# Designing a minibinder for an acyl-CoA thioesterase

The target is an acyl-CoA thioesterase from Anthocerotibacteraceae.

Target sequence: MSQRQTFPIKVYYADTDSAGIVYYANYMRWMEMARCEFLEHLGTDVPGIQAGGVVVVVARAGLTYHKPGRFGDRLELVVWTSEVTGLSFKFNYQFLRPEAHGSTLLVEAHTLMVCVDSTDFRLLPVPRVLLPLLEQSALP

Starting binder sequence: DDDDDDEDDADDPGSIRVTVDALADGAAGRFRNYDAAFDALIRAVKAPFRRALRANPARLDRFGVDDN

In silico complex, binder last:
């Protein structure tokens, strides 16, 4: 089970503004897609958790935009978890553009994740089916 | 004096840093489902991002986007 997962991203014109620069919010959509993929690789998925009456939501987010992504870029989104507790866990994200020698960090982010009841949205513990998977995969 | 243990993104004046606290917005009372909560999060980043972008010429040079 990989502790860091990497998701390829191709930047299409629809991801960019009129100057060909990736919209700031598009990184958040890619992050959301990557969270779903990450959980599937652990052996669960977002629809399966939601069918159990639990919604995983962002309680807090932080993003740092260092350099713009541009139309035609091929990025690698690196994702890992940390700070796993019975009540919350943190996703960490790095958007890298591979170069001939190394990679350029474009955007880095984190999201603090919590679980809520699908009906009244009250806070719940991390589900028993999910917590051990997060604990086994988390980095310090 | 420099502190070598301090990773401070503010050392790059062209970088834009945004934080959002979705729980402070009473998410449980306003959001009926995942999509609504996610859309609200996206919108909550817009104003602070635009404010940070316009506050520093280096950011405008780097991210020169007016229709974000």
């Amino acid at each position: 089970m990989s502790q860091r997962q990497t998701f390829p991203i191709k930047v299409y014109y629809a991801d960019t503004d009129s100057a060909g620069i990736v919209y700031y919010a598009n990184y958040m959509r890619w992050m959301e897609m990557a969270r779903c993929e990450f959980l599937e690789h652990l052996g669960t998925d977002v629809p399966g958790i939601q069918a159990g009456g639990v919604v995983v939501v962002v309680a807090r987010a932080g993003l740092t935009y260092h350099k713009p992504g541009r139309f035609g870029d091929r990025l690698e989104l690196v994702v890992w978890t940390s700070e796993v507790t019975g009540l919350s866990f943190k996703f960490n994200y790095q958007f890298l553009r591979p170069e001939a020698h190394g990679s350029t960090l474009l955007v880095e982010a984190h999201t603090l994740m919590v679980c809520v009841d699908s009906t009244d949205f009250r806070l719940l513990p991390v589900p028993r089916v999910l917590l051990p998977l997060l604990e086994q995969s988390a980095l310090p | 004096d420099d502190d070598d243990d301090d990773e401070d993104d503010a050392d790059d004046p062209g970088s834009i840093r945004v934080t959002v606290d979705a729980l402070a917005d009473g998410a449980a009372g306003r959001f009926r489902n995942y999509d609504a909560a996610f859309d609200a999060l996206i919108r909550a980043v817009k104003a602070p991002f635009r404010r940070a972008l316009r506050a520093n010429p280096a950011r405008l040079d780097r991210f020169g986007v007016d229709d974000n």

All structures and binding outcomes described here come from computation rather than experiment.

## 1. F63D

Swapping F63 for aspartate, in the binder's second helix, is predicted to weaken binding greatly. The phenylalanine lies against target Y65, H66, K67 and P68, whereas aspartate only grazes A19 and I21. Binder R62 and A37 also lose their contacts. A small, charged side chain probably cannot replace the ring's broad surface, and the starting design remains the running best.

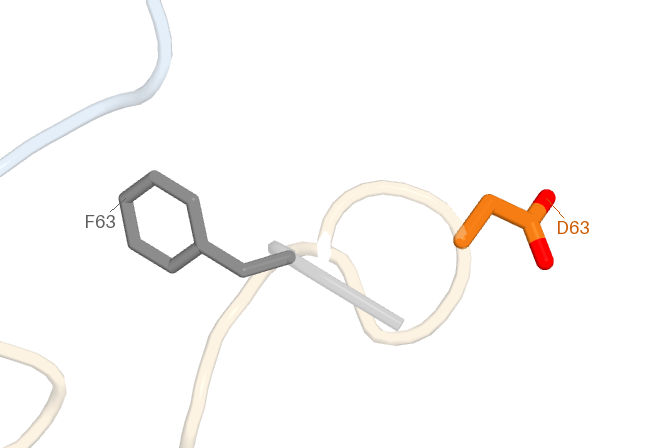
F63D, with the old binder overlaid on the new pose and the old side chain gray, the new one orange and target residues blue in close-ups, though none is near enough to draw here. Each close-up shows one of several predicted models, with close polar atoms joined by dashes; a bond that most other predictions lack is treated as absent in the text.

## 2. F38E

F38E, in the first helix, leaves predicted affinity about the same. Phenylalanine rests on target M28, R29 and E32; glutamate keeps the E32 contact and forms a salt bridge with R35. The charge pairing may offset the lost packing. The swap is not kept.

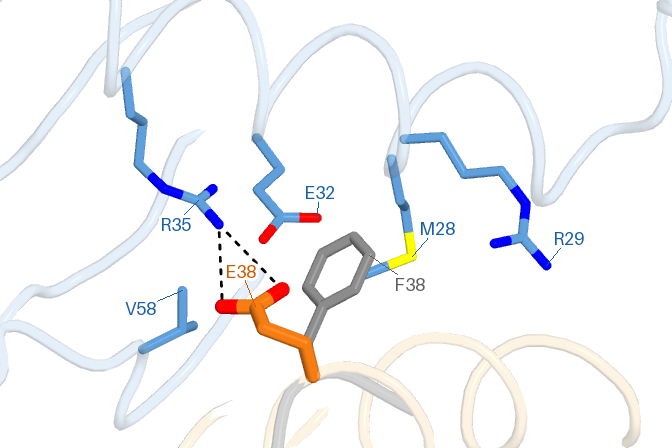
F38E beside target M28, R29, E32, R35 and V58.

## 3. V18A and F38N

The mutant combining V18A in the binder's first strand with F38N scores far below the running best. No reliable pose emerges, so its contacts cannot be read. Both swaps remove nonpolar bulk, one where the backbone pairs with target L63 and one facing the target's helix, but their effects cannot be separated.

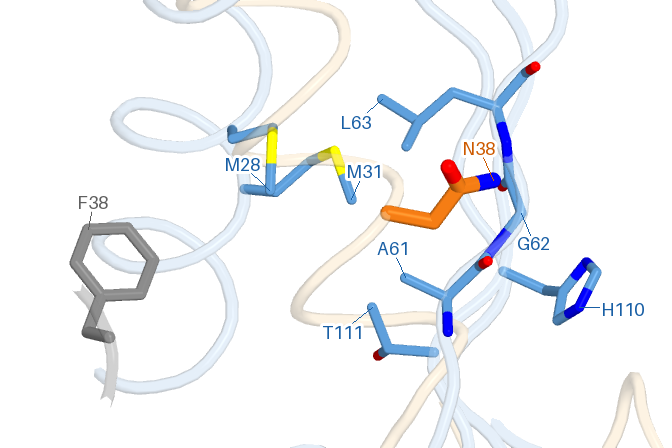
F38N overlaid on the earlier design's pose, with target residues including M28, M31, A61 and L63.

## 4. V18M and N68W

Pairing V18M with N68W, at the binder's C-terminus, decreases predicted affinity. Methionine preserves the backbone hydrogen bond to target L63 and adds packing there. Tryptophan finds no stable partner, where asparagine had brushed target Y23. Binder T19 and V20 gain packing, while S15 loses its hydrogen bond to target H66. These mixed changes do not single out either swap, and both are dropped.

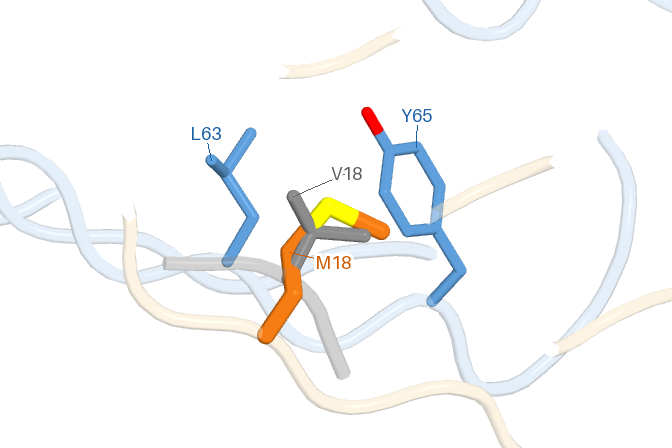
V18M with target L63 and Y65.

## 5. A28R

With A28R, in a binder loop, the mutant scores level with the running best. Alanine only skims target F121, and arginine makes no lasting contact, so this side chain appears to contribute little. A28 stays.

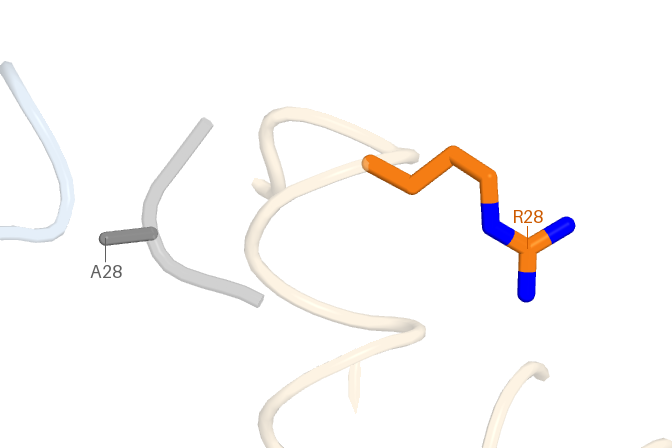
A28R with the old binder overlaid on the new pose and no target residue close enough to show.

## 6. S15A

S15A, just before the binder's first strand, makes little difference in silico. Removing the hydroxyl costs the hydrogen bond to target H66, while binder D21 and N68 gain packing on target R60 and Y23. The bond seems dispensable, or at least easily compensated. The running best is unchanged.

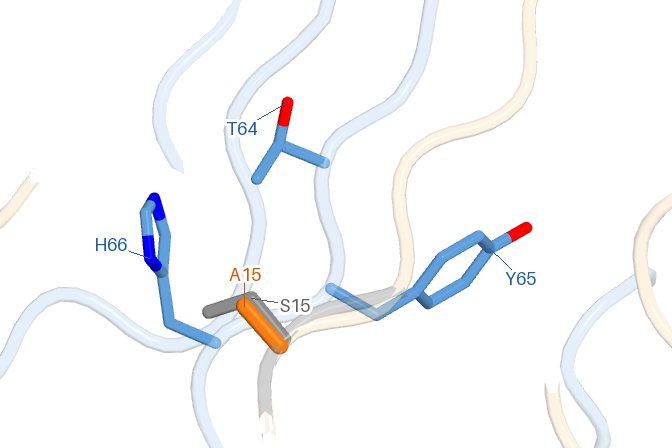
S15A near target T64, Y65 and H66.

## 7. R62T

The second-helix swap R62T underperforms in silico. Arginine hydrogen-bonds to the backbone of target H66 and lies against P68; threonine, probably too short for either job, makes only glancing contact with I21 and P68. New backbone bonds from binder G64 to target V22 and Y24 do not make up the difference, so R62 stays.

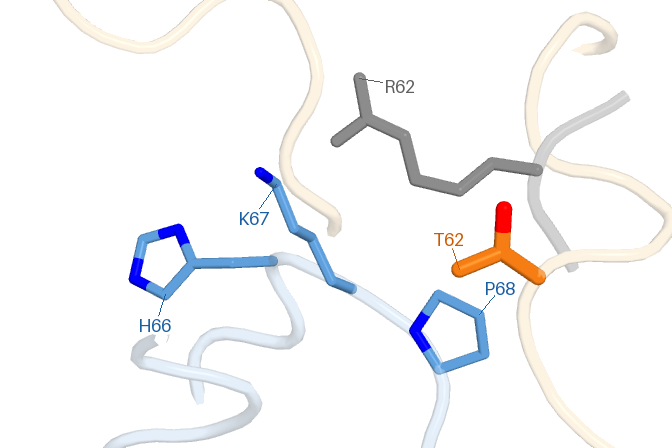
R62T alongside target H66, K67 and P68.

## 8. T19E

Predicted affinity hardly moves with T19E, in the first strand. Both side chains sit at the fringe of target A61 and G62, with glutamate also approaching H110. The added charge finds no salt bridge, and the swap is set aside.

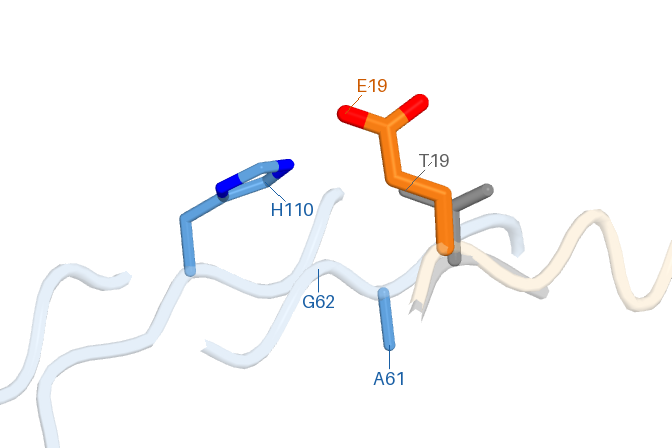
T19E near target A61, G62 and H110.

## 9. A27F

A27F, in the loop after the first strand, is predicted to strengthen binding. Alanine makes no consistent contact, but phenylalanine settles onto target V57, A59, V114, V116 and F121, a nonpolar patch well suited to an aromatic ring. Binder A28 and G29 gain backbone hydrogen bonds to target F121 and D120, suggesting that the ring anchors the loop. Binder D21 also gains packing on target R60, while A37 loses its packing on F121. This mutant becomes the running best.

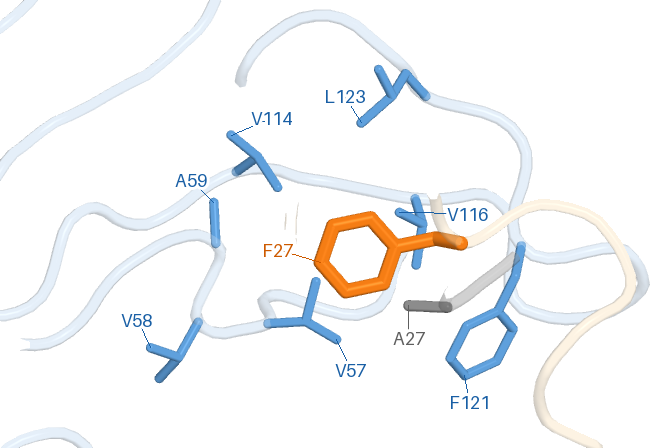
A27F among target V57, A59, V114, V116, F121 and L123.

## 10. N33S

Introducing N33S, just before the first helix, decreases predicted affinity. Neither side chain does more than brush target F121, yet binder F27 loses its contact with target A59, and A28 and G29 lose their backbone bonds. Asparagine may help shape the loop from within the binder, and it is retained.

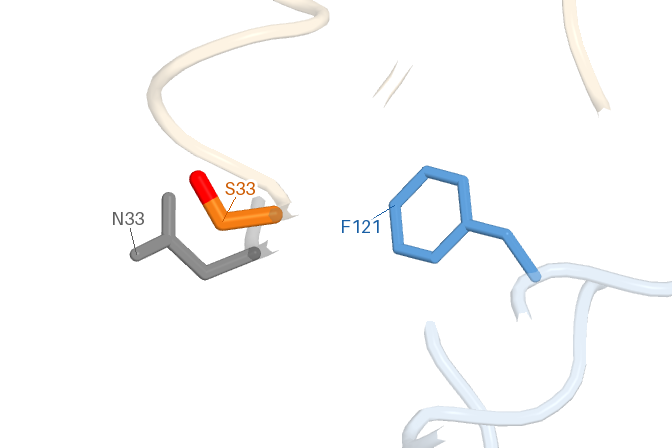
N33S near target F121.

## 11. A37N

The first-helix mutant A37N scores below the running best. Alanine has only marginal contact with target F121, whereas asparagine presses on V57 and hydrogen-bonds to the V58 backbone. However, binder F27 loses its packing on target V57, A59 and F121. The larger, polar side chain may crowd out the ring, trading useful contacts for poorer ones. A37 stays.

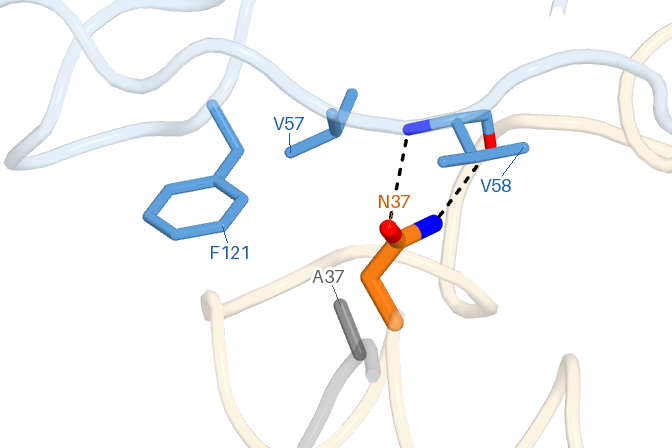
A37N with target V57, V58 and F121.

## 12. L23I

With L23I, in the same loop as F27, predicted affinity decreases sharply. Both residues pack against target A59 and bond to its backbone. The losses appear farther along: binder F27 leaves target V116, and the A28 and G29 backbone bonds disappear. Isoleucine branches closer to the backbone than leucine, which may distort the loop. Leucine is kept.

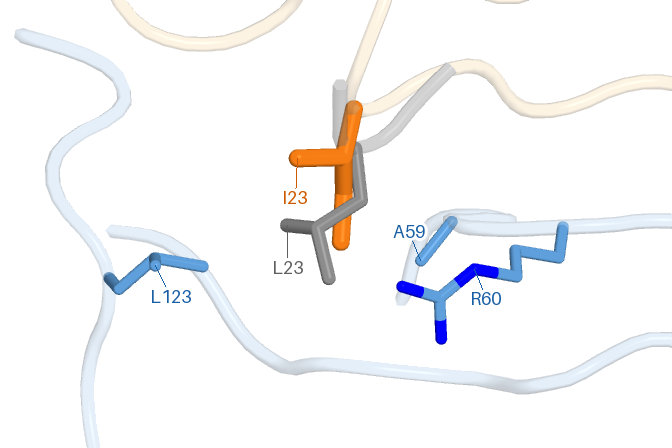
L23I beside target A59, R60 and L123.

## 13. I16V

The first-strand swap I16V scores on a par with the running best. Valine keeps both the backbone hydrogen bond and the packing with target Y65. Either branched, strand-friendly residue seems adequate, and I16 remains.

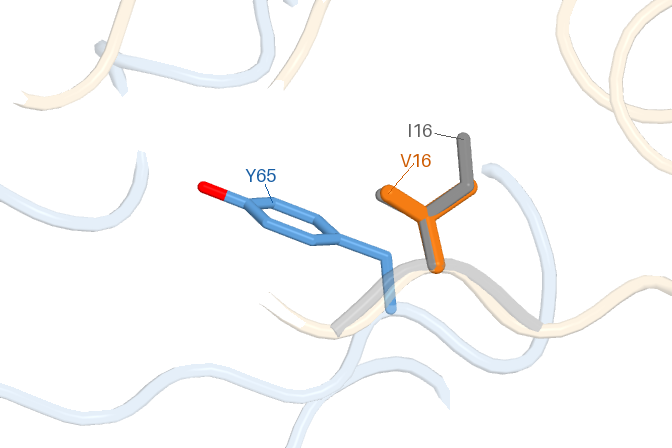
I16V against target Y65.

## 14. R62I and F63W

Together, R62I and F63W underperform by a wide margin in silico. Isoleucine still touches target P68 but cannot supply arginine's hydrogen bond to H66. Tryptophan covers the same target residues as phenylalanine. Binder D12 gains a salt bridge to target K67, but S15 loses its H66 bond and F27 slips off V57 and V116. Losing arginine may contribute, as R62T suggests, though tryptophan's share is unknown. Neither swap is kept.

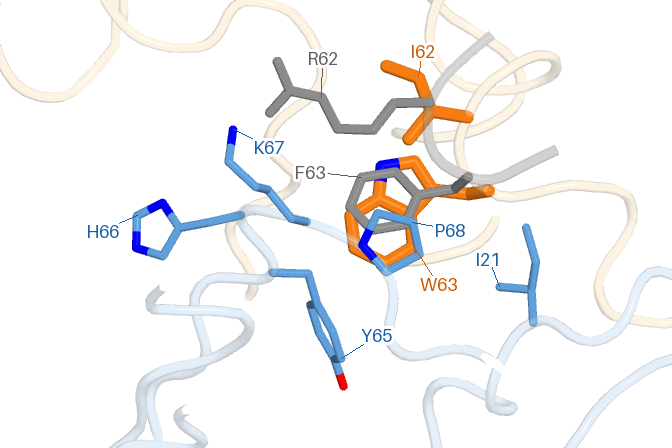
R62I and F63W with target I21, Y65, H66, K67 and P68.

## 15. F27I and R62V

F27I combined with R62V is predicted to weaken binding severely. Isoleucine has no steady hold on the patch that phenylalanine covered, and the A28 and G29 backbone bonds vanish, along with binder F31's packing on target F121. Valine only grazes target I21 and P68. Binder R59 takes over the bond to the H66 backbone, and S15 and R32 gain packing, without rescuing the mutant. Either swap could be costly, and both are dropped.

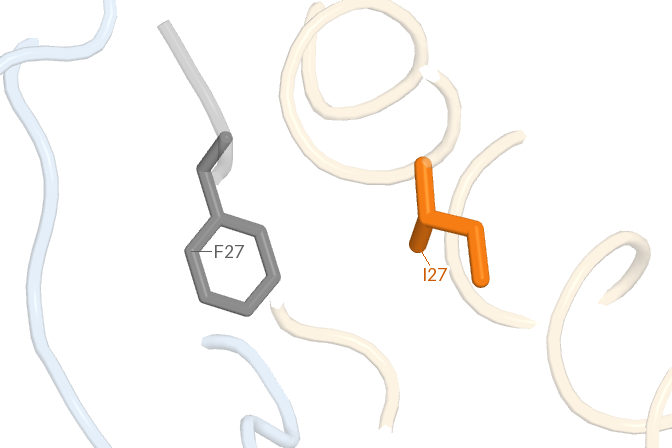
F27I with the old binder overlaid on the new pose and no target residue within drawing range.

## 16. S15V and F49Y

The mutant carrying S15V and the first-helix swap F49Y outperforms the running best in silico. Valine gives up the hydrogen bond to target H66 and only lightly touches T64, Y65 and H66. Tyrosine rests on target Y24 and Y65, as phenylalanine did. These contacts do not explain the gain, and neither swap is tested alone. Both are carried forward.

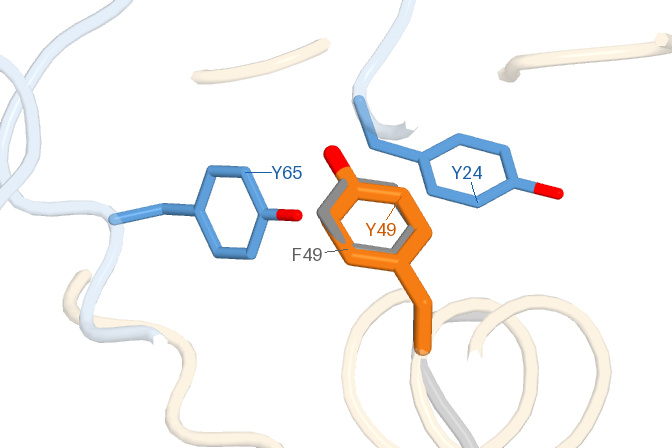
F49Y against target Y24 and Y65.

## What this target wants from a binder

The best design overall carries S15V, A27F and F49Y. It scores far above the starting design, with a confidently predicted interface.

Final binder sequence: DDDDDDEDDADDPGVIRVTVDALADGFAGRFRNYDAAFDALIRAVKAPYRRALRANPARLDRFGVDDN

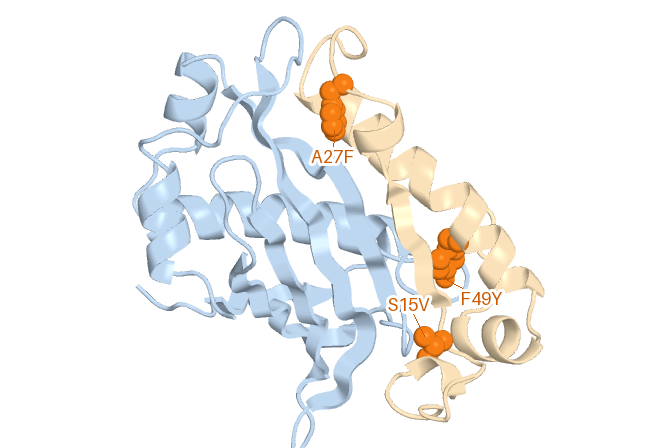
The final complex, with the target pale blue, the binder pale orange and the side chains changed by S15V, A27F and F49Y as orange spheres.

The predictions favor a binder strand that pairs with the target's backbone, joining I16, V18 and V20 to target Y65, L63 and A61, and continuing through A22 and L23 to target A59. Isoleucine or valine serves at 16, and binder D21 forms a salt bridge with target R60.

In the following loop, they favor phenylalanine at 27, covering target V57, A59, V116 and F121, with binder A28 and G29 bonding to the backbone of target F121 and D120. Leucine at 23, asparagine at 33 and a small alanine at 37 appear to support this arrangement.

The first helix presents the nonpolar L41, I42 and V45 to the target surface around Y24, A25 and M28, with the aromatic Y49 against target Y24 and Y65. Binder Y34 hydrogen-bonds to target E32, and position 38 accepts phenylalanine or glutamate. In the second helix, the predictions favor a long arginine at 62 and phenylalanine at 63, facing target Y65 to P68.

They disfavor aspartate at 63, short branched side chains at 62, and swaps that unsettle the loop around F27, even those as conservative as L23I. Adding charge at binder positions 19 or 28 brings no predicted benefit.